# Fitting a helical minibinder to a DUF3310 domain-containing protein

This site on a DUF3310 domain-containing protein poses a mixed chemical problem: oily side chains on two helices lie among charged ones, beside an acidic loop. A binder has to cover nonpolar surface without stranding polar groups away from water.

The target sequence: MIESSNVNHPKHYTQGGTEVIDVIEYLTSKYPPSIRYSLGNVIKYVCRAPYKGKEEEDLNKGHWYLNRSQSDITASVSKTTCSIPTFDMEAFIQDTAKGYREEQQPFFKSIMYMLDDTEGTPVFRILNLVERDLKALKIA

The starting binder, 74 residues with two helices facing the target: MSEEEREERIRRLWKRIIRAFILEYLNIKAMQAAEYRRIIARGGPGAEEARERLERTKKRAARLRRLLEEVERS

Structure prediction before any mutation:
Amino acid sequence: MIESSNVNHPKHYTQGGTEVIDVIEYLTSKYPPSIRYSLGNVIKYVCRAPYKGKEEEDLNKGHWYLNRSQSDITASVSKTTCSIPTFDMEAFIQDTAKGYREEQQPFFKSIMYMLDDTEGTPVFRILNLVERDLKALKIA
Amino acid sequence: MSEEEREERIRRLWKRIIRAFILEYLNIKAMQAAEYRRIIARGGPGAEEARERLERTKKRAARLRRLLEEVERS
């Protein structure tokens, strides 16, 4: 049985009328195709984590994909790549962050702001600076 | 370790992670801003683009600085 006419976007992929796929397409368009798959998975897992009850698992998957593409992201952000979103990025970040525990929300926001930074930021190098503390949270 | 002690340790770890993350971002933005200011001072081709990039860099840093202030108060 096929129910394609009744397919709704799952709530964890729709945040205030903005679909996560649109956010993924917008953010990844700033980066070379060679890292687009890994970056898309990062965005998917960090946006999905609070709504699927798999926060640590999804954050770990996101971290793995970030490490895989770390050097390429830092080197590849264009100085003048102009991509205009069809949605309110700030509203999406604020709404999606509310699914996280209060103490985690600034971390999620920081990642998203840095990924949306057209001047480039080596997010993954910064993540490595805090890797020990991230690992301690996993055993908690 | 009591559950209360565990939750407080988790909160302290998150605060430490977020602080370190944002501070390093702000350091990078400061270096980028300094580069753009040098280009502007030099004048010539690229100065107007550097002004635009500087303004974006300052706005991005200001947003993360406000987030850091929120974290420090928590």

Every structure here is computed, and every effect on binding is a model's judgment of the interface rather than a measurement.

## Mutant 1

How is binding affected by I17Y, R53Y and L64T?

Very negatively, the model predicts. On the binder's first helix, I17 nestles among target F107, V130, D133, L134 and L137, whereas tyrosine only grazes target R132 and the binder shifts. The ring may be too bulky. On the second helix, Y53 loses a salt bridge to target E119 and T64 loses most of leucine's packing, so the blame may be shared.

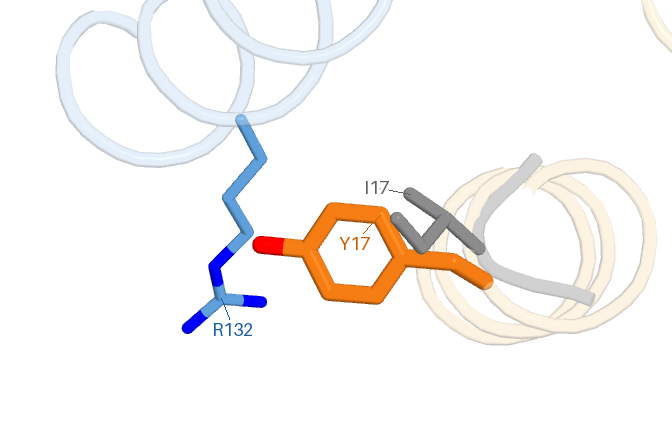
I17Y near target R132, with the old binder laid onto the new pose; close-ups show old side chains gray, new ones orange and target residues blue. Each close-up shows one of several predicted models, with close polar atoms joined by dashes; some don't hold up in repeat predictions, and the text doesn't count them.

## Mutant 2

How would binding shift if the binder took on I10V, R16N and I28D?

It would likely weaken sharply. Along the first helix, V10 no longer reaches target L137 and A140, and N16 gives up the salt bridge to target D133. D28 trades nonpolar contact with target P122 and I126 for a hydrogen bond to T121.

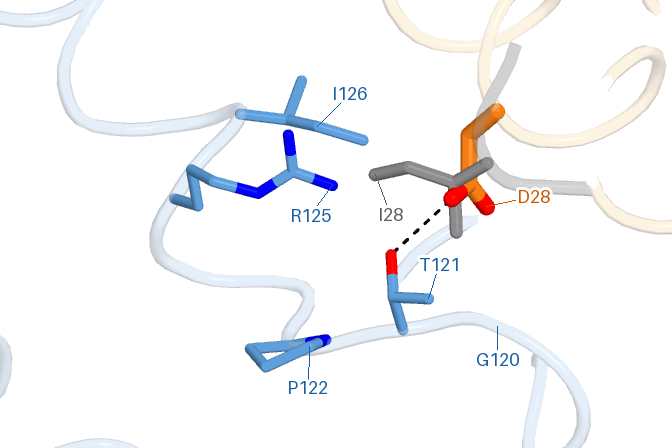
I28D beside target T121, P122 and I126.

## Mutant 3

Do I17E, Y25G and R53K weaken or strengthen binding?

They are predicted to weaken it. E17 replaces hydrophobic packing with a negative charge near target D133, which probably repels it. G25 loses tyrosine's hydrogen bond to target D117 and most of its packing, while K53 only brushes target E119.

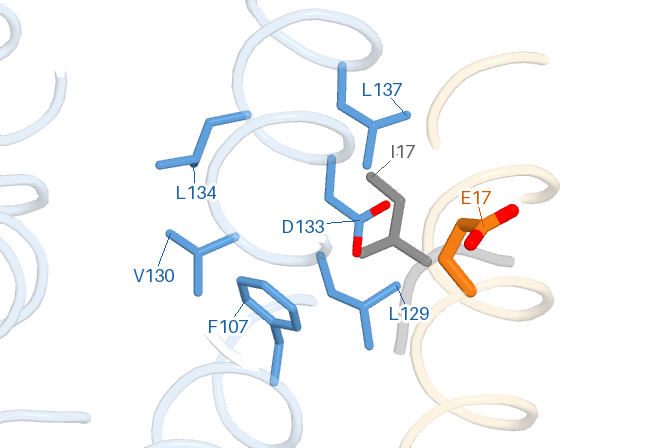
I17E among target F107, V130, D133 and L134.

## Mutant 4

Were the binder to carry I28Y, how would it fare against the best design so far, still the starting one?

Likely better, so I28Y is carried forward. Isoleucine rests against target P122 and I126, while tyrosine lies against T121 and P122 in the target's loop. A broad, flat ring may suit that surface, as aromatic rings often pair well with proline.

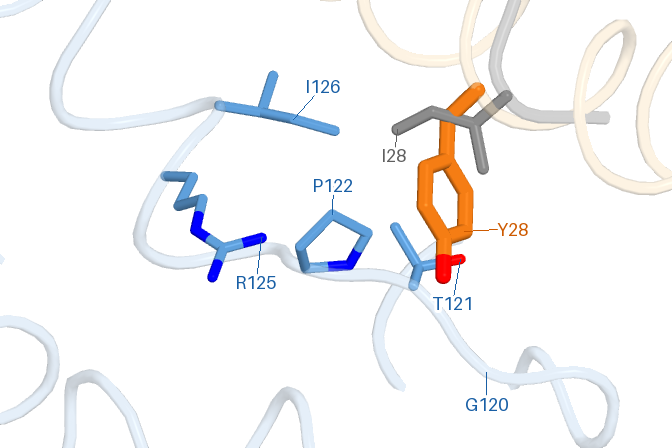
I28Y beside target T121, P122 and I126.

## Mutant 5

What is the call on Y25M: keep, cut or indifferent?

Cut; predicted binding is far worse. Y25, on the first helix, touches target M114, D117, T121 and I126 and hydrogen-bonds to D117. Methionine holds only M114, suggesting that this spot rewards a large ring with a polar tip.

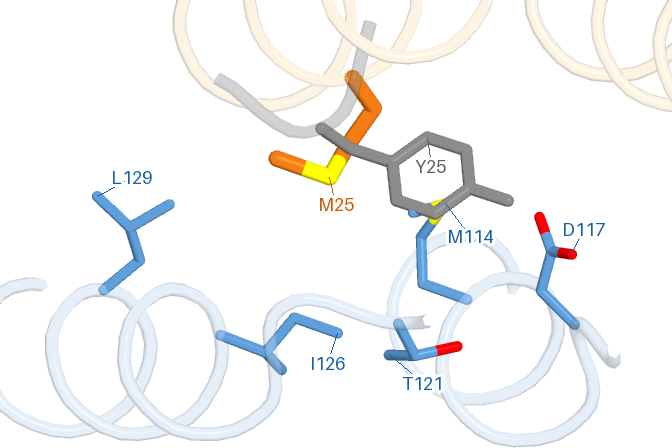
Y25M with target M114, D117, T121 and I126.

## Mutant 6

What do R16Q, R53Y and R56Y do to binding?

They are expected to harm it badly. All three remove salt bridges, from R16 to target D133 and from R53 and R56 to target E119. Lost charge pairing is a plausible cause, but the model cannot place this mutant reliably, so its new contacts are unknown.

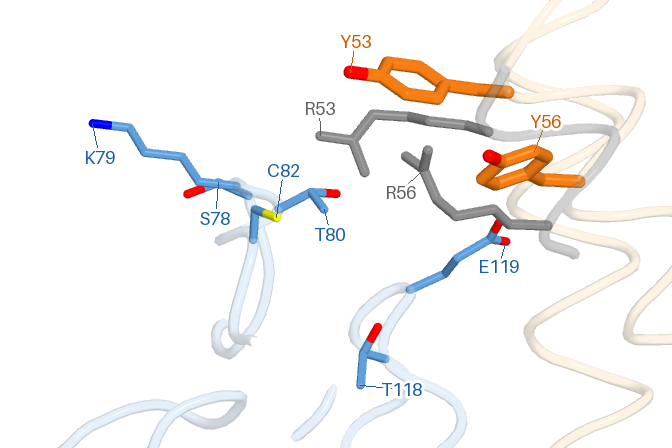
R56Y and R53Y near target K79, T118 and E119.

## Mutant 7

How would binding shift with Y28R?

It would probably fall steeply. The ring's contact with target T121 and P122 disappears, and arginine brings its positive charge close to target R125. Repulsion may compound the lost packing.

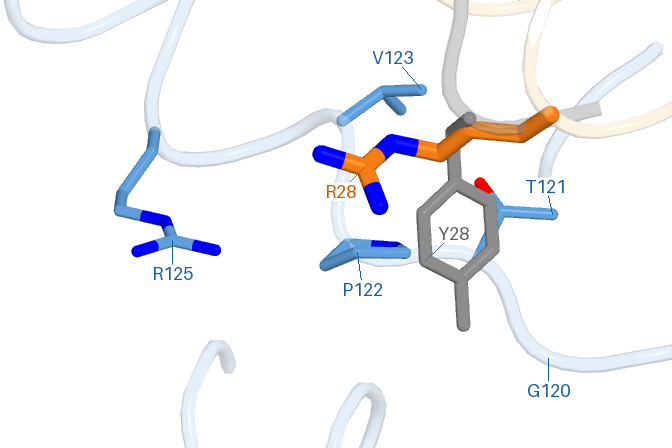
Y28R near target T121, P122 and R125.

## Mutant 8

Do I18L, K29L and R53K strengthen binding or weaken it?

They weaken it greatly, by prediction. Beforehand, I18 sits against target P106 and F107, K29 pairs with target D117 and hydrogen-bonds to the loop, and R53 pairs with target E119. Leucine cannot make K29's polar bonds, but with no trustworthy placement of the mutant, the cause stays open.

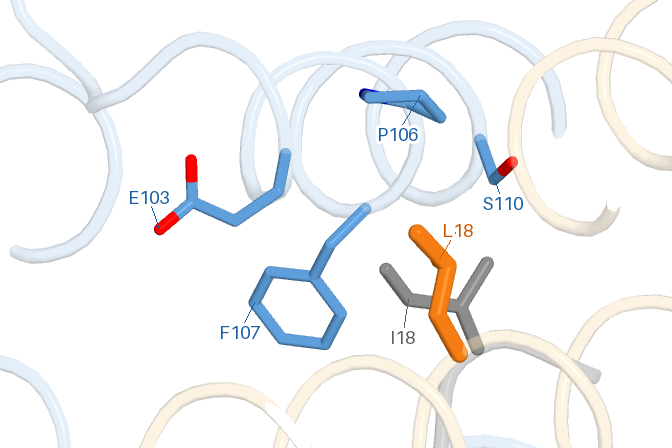
I18L near target P106, F107 and S110.

## Mutant 9

With W14F, Y28I and R53K, how would the binder compare with the best design so far?

Likely much worse. W14, on the first helix, spans target E103, Q104, F107, L134 and L137, of which the smaller phenylalanine keeps only L137. Y28I undoes the earlier gain, and K53 loses the salt bridge to target E119. Any of these could contribute.

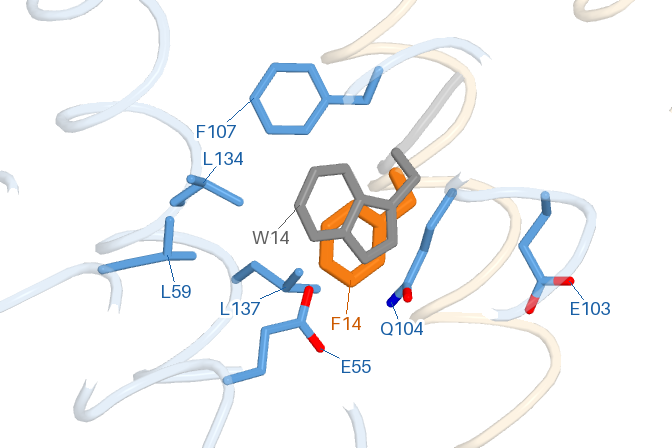
W14F among target E103, Q104, F107, L134 and L137.

## Mutant 10

Keep, cut or indifferent: E7K, R60H and R63F?

Cut; modelled binding drops a long way. K7 reverses a charge and breaks the salt bridge to target R101. On the second helix, H60 still touches target D117 but lacks arginine's salt bridge and hydrogen bonds, while F63 stays against target Y113. The lost polar links are the likeliest cost.

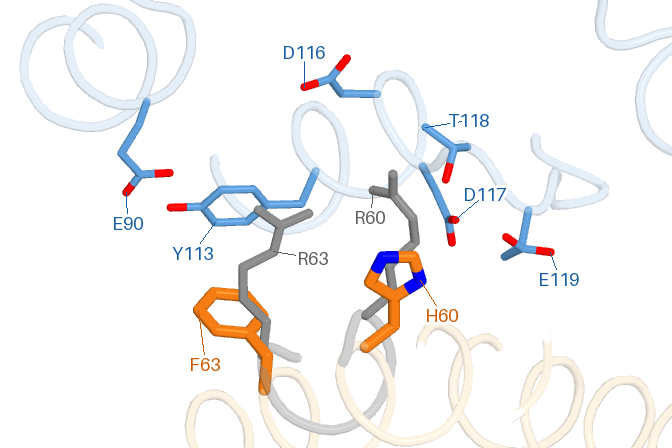
R60H and R63F with target Y113, D116, D117 and T118.

## Mutant 11

How is binding affected by W14M?

The predicted effect is strongly negative. Like phenylalanine, methionine retains only target L137 from tryptophan's contacts, and binder I17 also slips off target F107. Tryptophan's wide double ring seems to bridge the two target helices as neither replacement can.

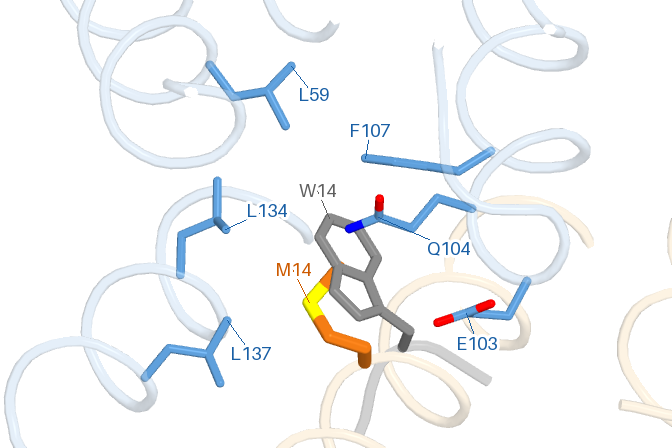
W14M among target Q104, F107, L134 and L137.

## Mutant 12

How would binding shift if the binder took on L13M?

It would probably hold steady, and L13 stays. Both side chains reach from the first helix to target A136 and L137, so a similarly sized hydrophobic residue appears to serve as well.

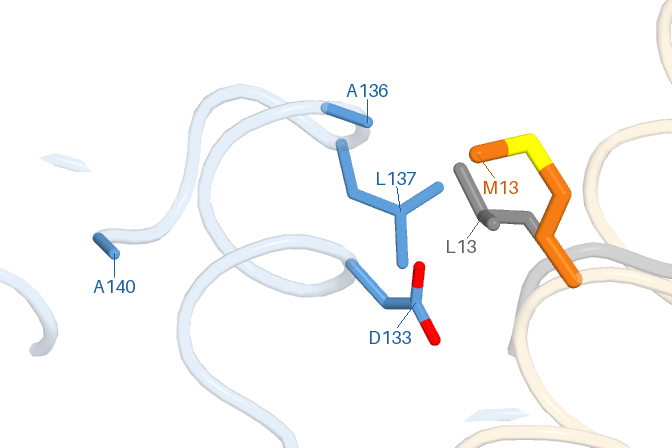
L13M beside target A136 and L137.

## Mutant 13

Do I17A, R53I and L67F weaken or strengthen binding?

They are computed to weaken it severely. A17 and I53 make no lasting contact with the target, and the binder shifts. On the second helix, F67 adds target S110 to leucine's contacts with P106, K109 and Y113, but this does not rescue the mutant.

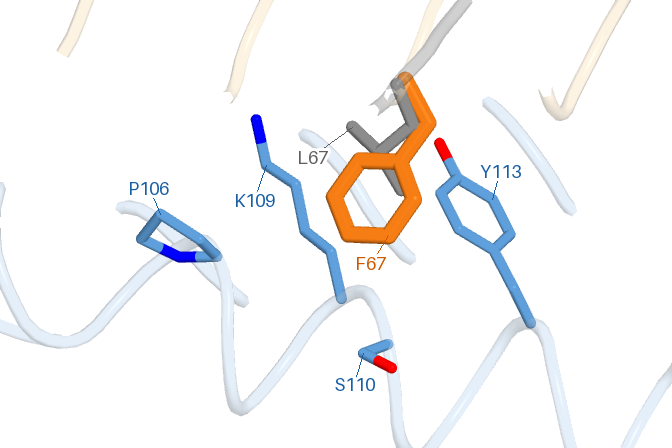
L67F with target P106, K109, S110 and Y113.

## Mutant 14

Were the binder to carry Y28L, how would it fare against the best design so far?

Likely far worse. Leucine merely skims target T121 and R125 and loses P122. Being hydrophobic is apparently not enough here, and the shape that meets the loop seems to matter.

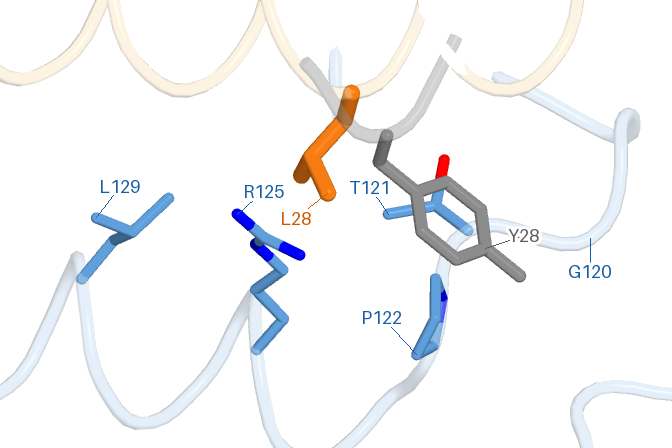
Y28L near target T121, P122 and R125.

## Mutant 15

What is the call on I17V: keep, cut or indifferent?

Indifferent; predicted binding is about level, and I17 stays. Valine lets go of target V130 and L137 but holds F107, D133 and L134. Its similar branched shape probably preserves enough packing, which tyrosine, glutamate and alanine do not in their mutants.

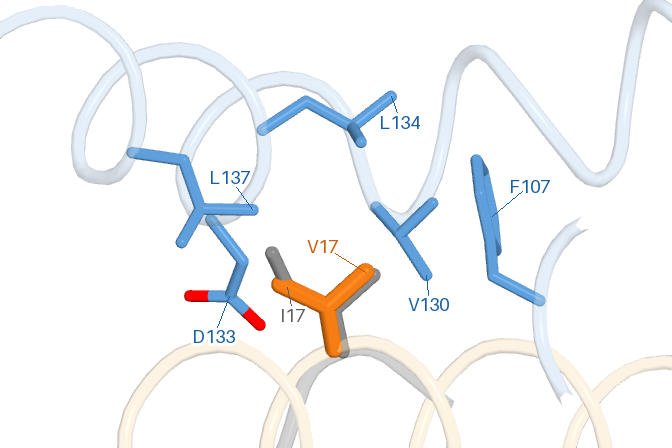
I17V among target F107, V130, D133, L134 and L137.

## Mutant 16

What do I10R, I18S and R60N do to binding?

They are predicted to improve it, and all three are carried forward. R10 settles against target L137, which isoleucine only grazes. S18 swaps packing on target P106 and F107 for a hydrogen bond to the F107 backbone. N60 hydrogen-bonds to target D117, giving up arginine's salt bridge and its bonds to D116 and T118. Elsewhere, binder E24 gains a salt bridge to target R125. No single mutation can be credited.

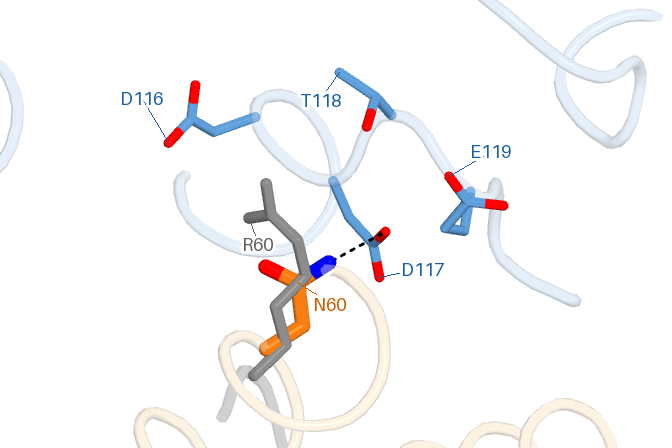
R60N beside target D116, D117 and T118.

## Mutant 17

How would binding shift with S18H?

It would likely weaken. Histidine keeps the bond to the target's F107 backbone, adds one to the E103 backbone and touches Q104, P106 and F107. These gains do not explain the result. The larger side chain may unsettle other contacts, since binder Y25 loses its bond to target Y113 and binder E70 leaves target P106.

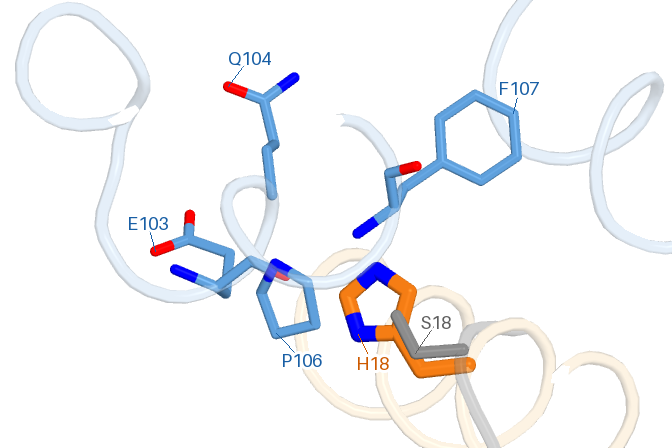
S18H with target E103, Q104, P106 and F107.

## Which design comes out ahead?

Mutant 16, carrying I10R, I18S, I28Y and R60N, is the overall best. It is predicted to bind far better than the start, with a confidently modelled interface.

Its sequence: MSEEEREERRRRLWKRISRAFILEYLNYKAMQAAEYRRIIARGGPGAEEARERLERTKKNAARLRRLLEEVERS

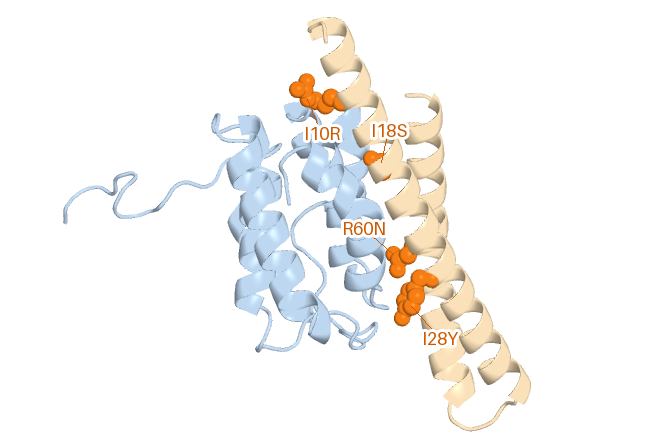
The final complex, with the target pale blue, the binder pale orange and side chains that differ from the start as orange spheres.

## What does this target want from a binder?

The predictions favor a first helix with closely fitted nonpolar side chains: tryptophan at 14 across both target helices, isoleucine or valine at 17 by target F107 and L134, tyrosine at 25 reaching target M114 and D117, and tyrosine at 28 over target T121 and P122. Binder F21 lies amid this stripe but is untested. Position 13 accepts leucine or methionine, and 18 does better with serine than histidine.

Around that core, the favored design pairs binder R16 with target D133, K29 and N60 with target D117, and R53 and R56 with target E119, although the evidence for these comes only from combined mutations. The predictions argue against replacing the rings at 14, 25 and 28, against a tiny, bulky or acidic residue at 17, against positive charge beside target R125, and against stripping several salt bridges at once.